# Redesigning a nanobody against a Paracoccus protein

The target was a carph-isopro domain-containing protein from Paracoccus, possibly a single domain of it.

Target sequence: MTYAHRIIQKFGGVRAAAAACRKAPSTVQGWKDRGSIPDAEKPLVLAAAIRNGIAISRDDFWPIDSTTSEDAA

Starting nanobody: QVQLQESGGGLVQAGGSLRLSCAASERLDSLYAVGWFRQAPGREREFLAQISLSDGRTYYAESVKDRTTISRDNAKNTVYLEMNNLNADDTGIYFCAALKVSRGSSFRAYLYWGQGTQVTVSS

Modelled complex:
Amino acid sequence: MTYAHRIIQKFGGVRAAAAACRKAPSTVQGWKDRGSIPDAEKPLVLAAAIRNGIAISRDDFWPIDSTTSEDAA
Amino acid sequence: QVQLQESGGGLVQAGGSLRLSCAASERLDSLYAVGWFRQAPGREREFLAQISLSDGRTYYAESVKDRTTISRDNAKNTVYLEMNNLNADDTGIYFCAALKVSRGSSFRAYLYWGQGTQVTVSS
């Protein structure tokens, strides 16, 4: 599972992540499909996570192996 | 390091209003976003409002959006929270938090918290 997919699932899926980030669902689907979130969008995603009480940190925006635990900022 | 100082708390009568200030130790335009949270005794910290400093967009928790306003004064490096029609459930410690994002070749993000200011709503 890519980091982008993992983050999107923490929001509750593509539609939930899109609503939280105020982005079109197609944009968030694109992040999931590519397995990456554009660097310019990472602060927006982190800010949305903070608003929603979702534990996401800057370290979640890196490719990691399947054993890496989730960290808070 | 960004330092944040909340002020404006204290005792407020039910039905009254509060206006809290969050003064930042650096320019607001160096920050990505500032938000307000609160925590009542025995409860989890609750999101209230956030302002994105890059585009001015505001976000509010549904439970308070009809009586809450977040705003900024760039000249004073200060973000404000105004809340009207207070009741006892609004009693708690109110915190501001700032999200700062580095400029550079690698993504870095930091979340800074103020120490909090007590708001007590009397009946």

The site was largely helical. It offered a nonpolar surface around target residues P43, L44, L46, A47, I50 and F61, bordered by the positively charged R22, K42, R51 and R58. Numbering runs sequentially along each chain rather than by an antibody scheme.

All structures and effects on binding here were computed, so they are plausible estimates rather than measurements. Every mutation was made in the nanobody, and each variant was compared with the parent sequence, the best design up to that point.

## 1. Y32W, T58Q, F107E and A109Q

Y32 in CDR1 lay against target P43, L44 and A47, and the backbone of T58 in CDR2 hydrogen-bonded to target R22. In CDR3, F107 covered target K42, P43, R58 and F61, while A109 grazed target L46 and R58.

Given these mutations, predicted binding dropped sharply, and no reliable complex emerged. Putting a carboxylate into the nonpolar seat of F107 was a plausible cause, though it was not tested alone.

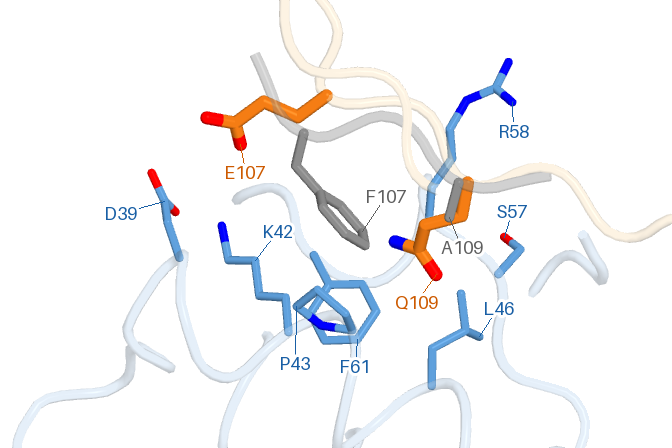
F107E and A109Q overlaid on the parent pose near target K42, P43, L46, R58 and F61, with old side chains gray, new ones orange and target residues blue. Throughout, dashed lines are the polar contacts of just the one model drawn; some don't hold up in repeat predictions, and the text doesn't count them.

## 2. A33P, R57E and Y110R

A33 in CDR1 had no lasting contact, R57 in CDR2 sat near the like-charged target R22, and Y110 in CDR3 brushed target R58.

When these mutations were made, modelled binding went down steeply, leaving the nanobody's placement uncertain. Glutamate should have complemented R22, so suspicion fell on proline distorting CDR1 or on the new arginine approaching target R58.

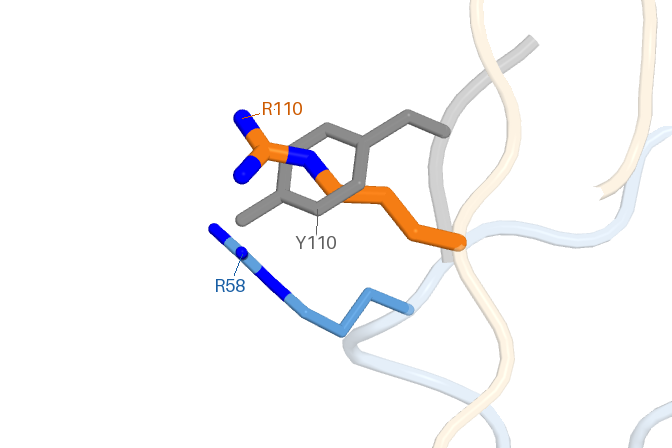
Y110R beside target R58.

## 3. K100R

K100 in CDR3 made no persistent contact with the target.

Predicted binding after K100R was essentially unchanged. The arginine also stayed clear of the target, so exchanging one positive side chain for another probably mattered little. The parent sequence was kept.

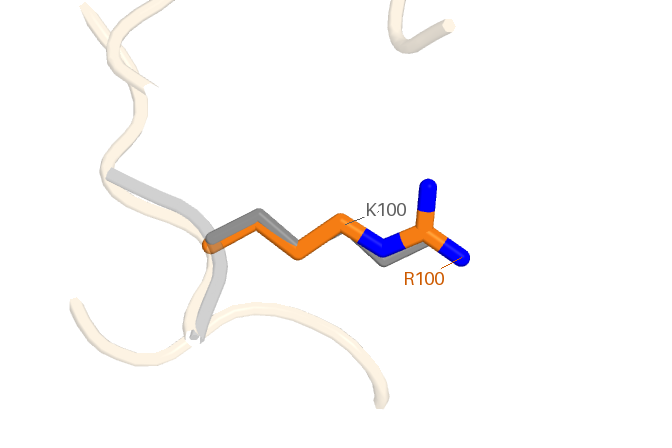
K100R, with no target residue close enough to draw.

## 4. R57Q, L99W and R108Y

R57 faced target R22, and L99 in CDR3 nestled against target L46, A47 and I50. R108 lay outside the interface.

The prediction was that these mutations greatly reduced binding, and no dependable pose was found. Tryptophan may have been too bulky for the helical surface that leucine fitted, although the other mutations could have contributed.

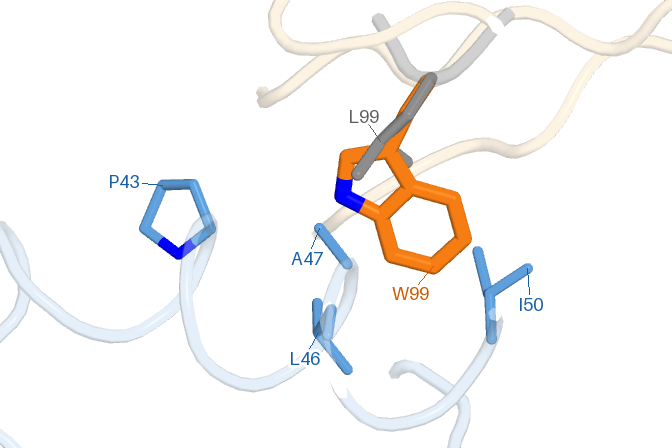
L99W near target P43, L46, A47 and I50.

## 5. Q50S, R57Y, Y59F and R108W

In CDR2, Q50 lay along target R51 and hydrogen-bonded to it, R57 was near target R22, and Y59 rested against both arginines. R108 had no regular partner.

Against the parent sequence, this variant was predicted to bind much more weakly, and it had no trustworthy pose. Serine was probably too short to reach R51 as glutamine had, and phenylalanine lacked the tyrosine hydroxyl, but neither loss was isolated.

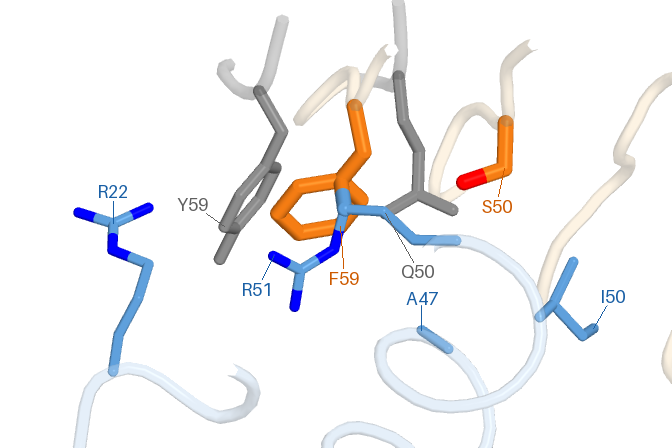
Y59F and Q50S near target R22, A47, I50 and R51.

## 6. Y59G

The ring of Y59 lay against target R22 and R51.

Relative to the parent sequence, Y59G seemed to strongly disfavor the modelled complex, which no longer had a clear arrangement. This single mutation showed that position 59 mattered. Aromatic rings pair well with arginine side chains, and glycine presumably removed that support while loosening the backbone.

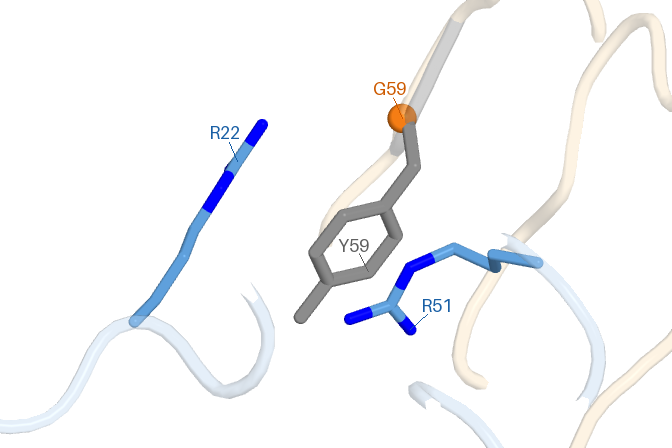
Y59G overlaid on the parent pose near target R22 and R51.

## 7. Y32K, Y59H, L99F and L111Q

Y32 touched target P43, L44 and A47 and hydrogen-bonded to the L44 backbone. Y59 met target R22 and R51, L99 met target L46, A47 and I50, and L111 in CDR3 also leaned on I50.

With these mutations, computed binding fell a long way, and no convincing pose remained. Lysine and glutamine likely suited the nonpolar surface poorly, but the cost could not be apportioned.

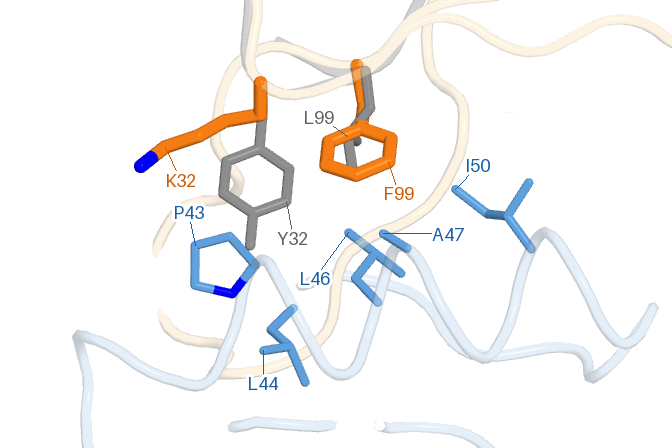
Y32K and L99F overlaid on the parent pose near target P43, L44, L46, A47 and I50.

## 8. R57D

R57 held a positive charge close to target R22.

When aspartate replaced it, predicted binding went up. The nanobody shifted, and D57 only brushed R22, so relief of repulsion was a likelier explanation than a strong new bond. Earlier replacements of R57 had come with other mutations that may have masked such a benefit. This variant became the parent sequence.

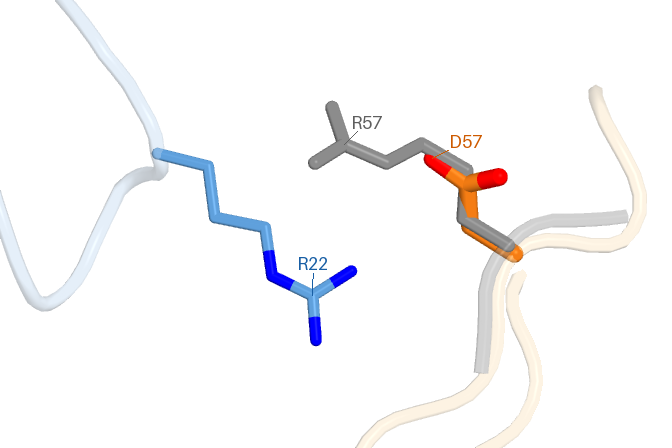
R57D beside target R22.

## 9. D57N, Y59D, V101L and F107W

D57 lightly touched target R22, and Y59 lay against target R22 and R51. V101 in CDR3 met target P43, and F107 covered target K42, P43, R58 and F61.

Modelled binding after these mutations was much reduced, with no reliable pose. Aspartate offered the arginines an opposite charge but removed the ring at 59, a likely liability given Y59G. Tryptophan may also have crowded position 107.

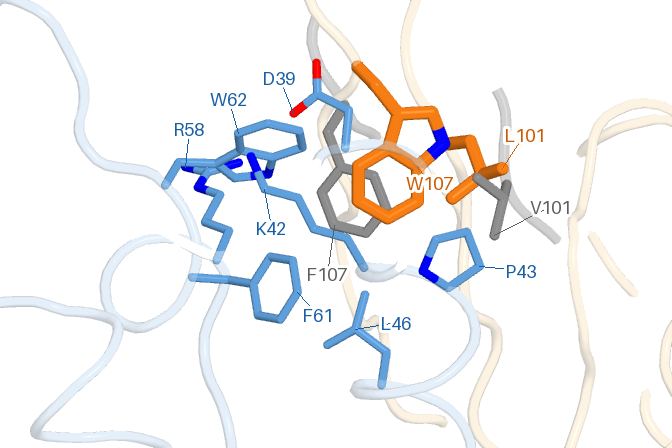
F107W and V101L near target K42, P43, L46, R58, F61 and W62.

## 10. Y59W, V101Y and S106I

Y59 contacted target R22 and R51, V101 contacted target P43, and S106 in CDR3 had no stable partner.

The prediction was that this combination reduced binding. W59 kept both arginines and reached target A20 and C21, Y101 stayed on P43, and I106 found no partner. The contacts did not explain the loss, though tyrosine may have fitted position 101 awkwardly.

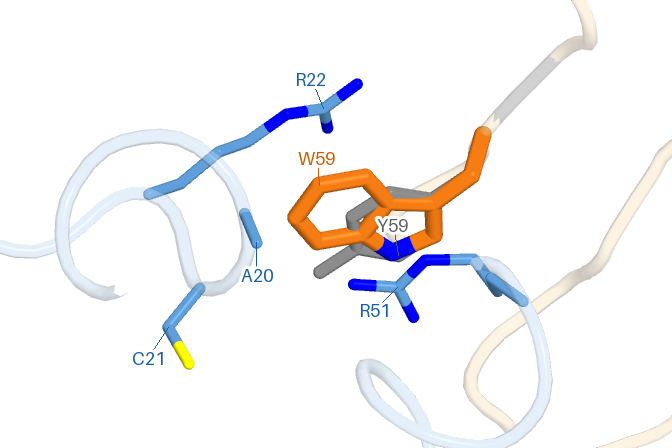
Y59W near target A20, C21, R22 and R51, with the parent overlaid on the variant's pose.

## 11. S52R, D57R, R103S and Y110R

D57 grazed target R22. S52 in CDR2, and R103 and Y110 in CDR3, had no sustained contacts in this parent.

Compared with the parent sequence, the variant was expected to bind more weakly. The nanobody moved, R52 skimmed target L44, and S103 and R110 remained unengaged. R57 again faced target R22, and that restored repulsion probably contributed.

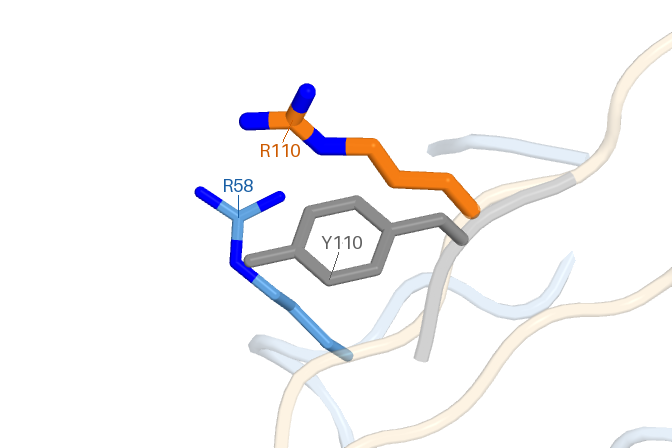
Y110R beside target R58.

## 12. Y32F, Y59M, L99R and L111Y

Y32 lay on target P43, L44 and A47, with a hydrogen bond to the L44 backbone. Y59 met target R22 and R51, L99 met target L46, A47 and I50, and L111 met target I50.

These mutations appeared to strongly disfavor the predicted complex, and its geometry became uncertain. Possible causes included the lost hydroxyl at 32, the lost ring at 59 and a charge driven into the nonpolar patch at 99.

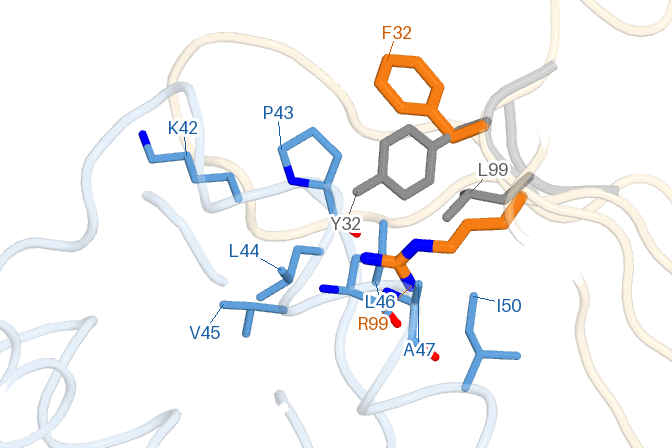
L99R and Y32F overlaid on the parent pose near target P43, L44, L46, A47 and I50.

## 13. Y59W, R103S, S106I and Y110R

Y59 rested against target R22 and R51, while R103, S106 and Y110 had no consistent contacts.

Given these mutations, predicted binding rose. The nanobody settled differently: W59 spanned target C21, R22 and R51, I106 reached target W62, and D57 formed a salt bridge with target R22. S103 and R110 remained free, and Y32 lost target A47.

Added nonpolar contact may have helped, but each mutation had already appeared in variant 10 or 11, so the benefit apparently depended on context. All four were carried forward.

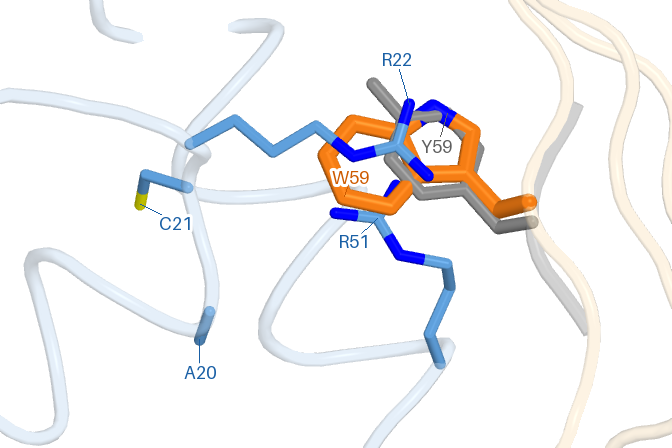
Y59W near target A20, C21, R22 and R51.

## 14. A109Y

A109 made only glancing contact with target L46 and R58.

When tyrosine replaced it, computed binding stayed about level. Y109 lay against target L46 and hydrogen-bonded to the backbone of target I56. The cost of burying a bulky, polar side chain may have offset these contacts. The mutation was not retained.

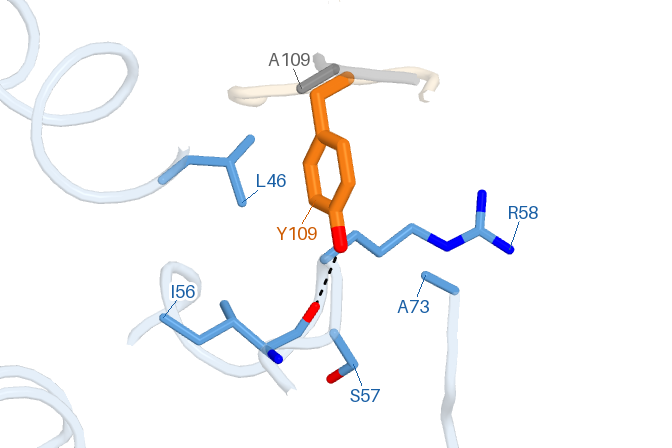
A109Y near target L46, I56, S57 and R58.

## 15. Y32N, D57S, W59M and F107W

Y32 touched target P43 and L44 and hydrogen-bonded to the L44 backbone. D57 paired with target R22, W59 covered target C21, R22 and R51, and F107 met target K42, P43, L46, R58 and F61.

Predicted binding after these mutations was greatly reduced, and no credible pose was obtained. Losing the salt bridge and the rings at 32 and 59 together probably removed too much support.

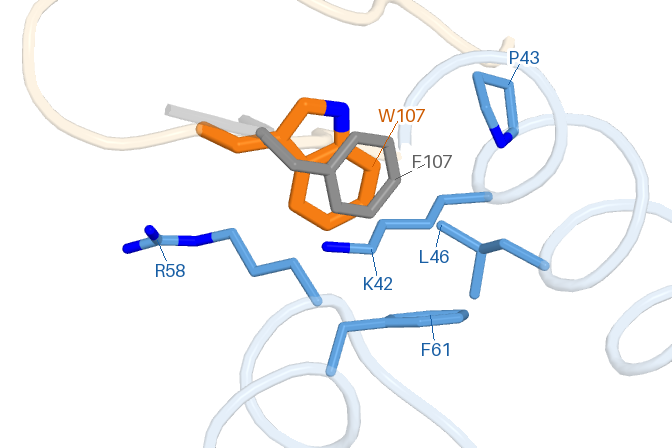
F107W overlaid on the parent pose near target K42, P43, L46, R58 and F61.

## 16. T58Y, V101I and F107L

T58 hydrogen-bonded through its backbone to target R22, V101 touched target P43, and F107 occupied the patch formed by target K42, P43, L46, R58 and F61.

The prediction was that these mutations enhanced binding. Y58 and I101 kept their predecessors' contacts, but CDR3 rearranged: L107 lay against target W62, and I106 took over the patch F107 had held. Isoleucine may have fitted it better, although no mutation could be credited alone. This variant became the parent sequence.

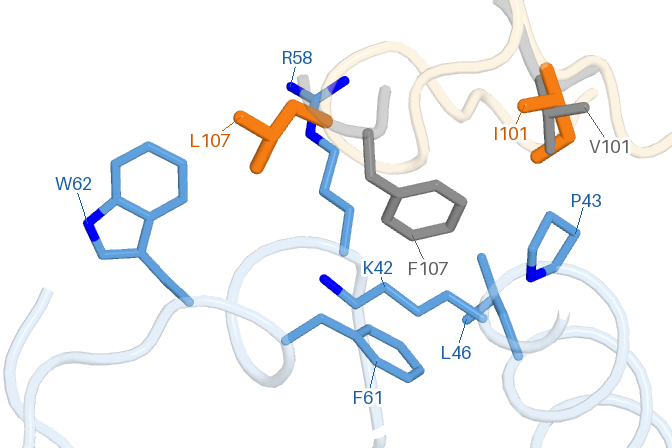
F107L and V101I near target K42, P43, L46, R58, F61 and W62.

## 17. Y58W, I106V, L107V and L111M

The Y58 backbone bonded to target R22, and I106 filled the patch of target K42, P43, L46, R58 and F61. L107 touched target W62, and L111 touched target I50.

Against the parent sequence, this variant was predicted to bind far more weakly. W58, V107 and M111 preserved the old contacts, but V106 disengaged and L99 lost target L46. The shorter valine may have failed to anchor the loop.

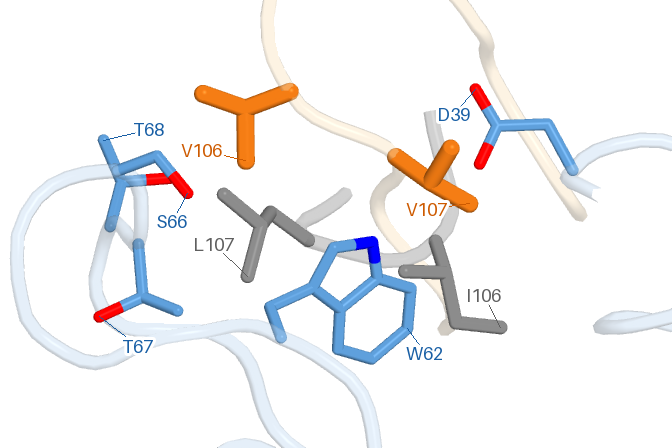
I106V and L107V near target D39, W62, S66, T67 and T68, with the parent overlaid on the variant's pose.

## 18. Y58S, I106V, L107E and L111I

As before, Y58 bonded to target R22, I106 filled the patch around target L46 and F61, L107 met target W62, and L111 met target I50.

These mutations seemed to strongly disfavor the modelled complex. S58, E107 and I111 kept their partners. V106 retained target K42, L46 and F61 but lost P43 and R58, and L99 again lost target L46. The shared I106V was a likely contributor to both this result and the previous one, though it was never tested alone.

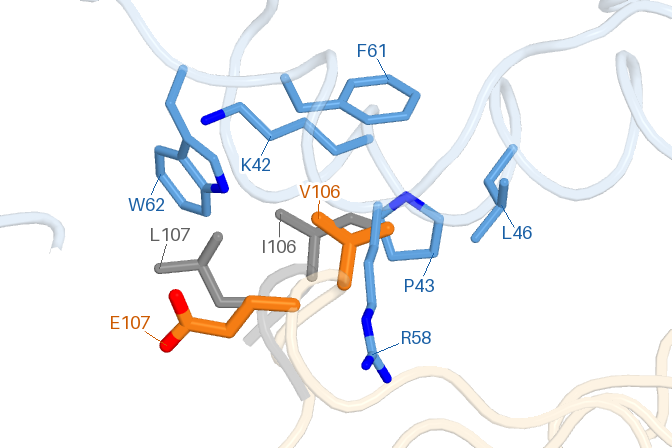
I106V and L107E near target K42, P43, L46, R58, F61 and W62.

## The final design

Variant 16 was the best overall, carrying R57D, T58Y, Y59W, V101I, R103S, S106I, F107L and Y110R. Its interface was modelled with confidence, and its predicted binding was far better than that of the starting nanobody.

Final sequence: QVQLQESGGGLVQAGGSLRLSCAASERLDSLYAVGWFRQAPGREREFLAQISLSDGDYWYAESVKDRTTISRDNAKNTVYLEMNNLNADDTGIYFCAALKISSGSILRARLYWGQGTQVTVSS

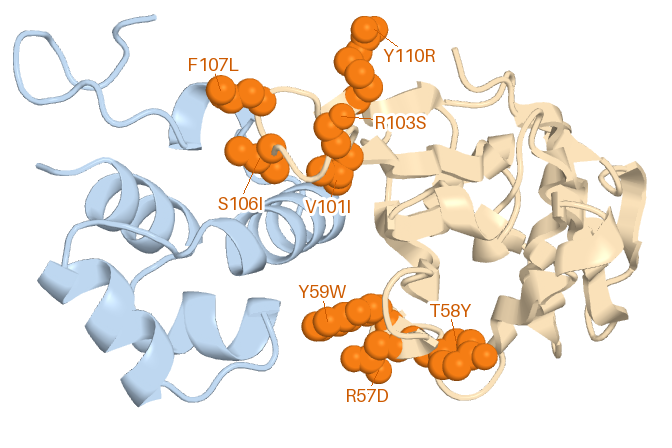
The final complex, with the target pale blue, the nanobody pale orange and side chains that differ from the start as orange spheres.

## What this target wants from a binder

At target R22 and R51, the predictions favored aspartate at nanobody position 57 and a large aromatic at 59, the two preferences supported by single mutations. Nanobody F47 and Q50 also held R51, with glutamine supplying a hydrogen bond. Position 58 bonded to R22 through its backbone with several different side chains.

Across the nonpolar surface, the favored design used aliphatic side chains: L99 and L111 around target I50, I101 on target P43, I106 in the patch around target L46 and F61, and L107 on target W62. Nanobody Y32 added a hydrogen bond to the target L44 backbone.

The predictions argued against arginine at 57 and against removing the ring at 59. Less certainly, because the mutations came in groups, they also argued against replacing Y32, putting bulk or charge at 99, placing glutamate or tryptophan at 107, and shortening I106. Extra contacts alone, as at 109, did not guarantee better predicted binding.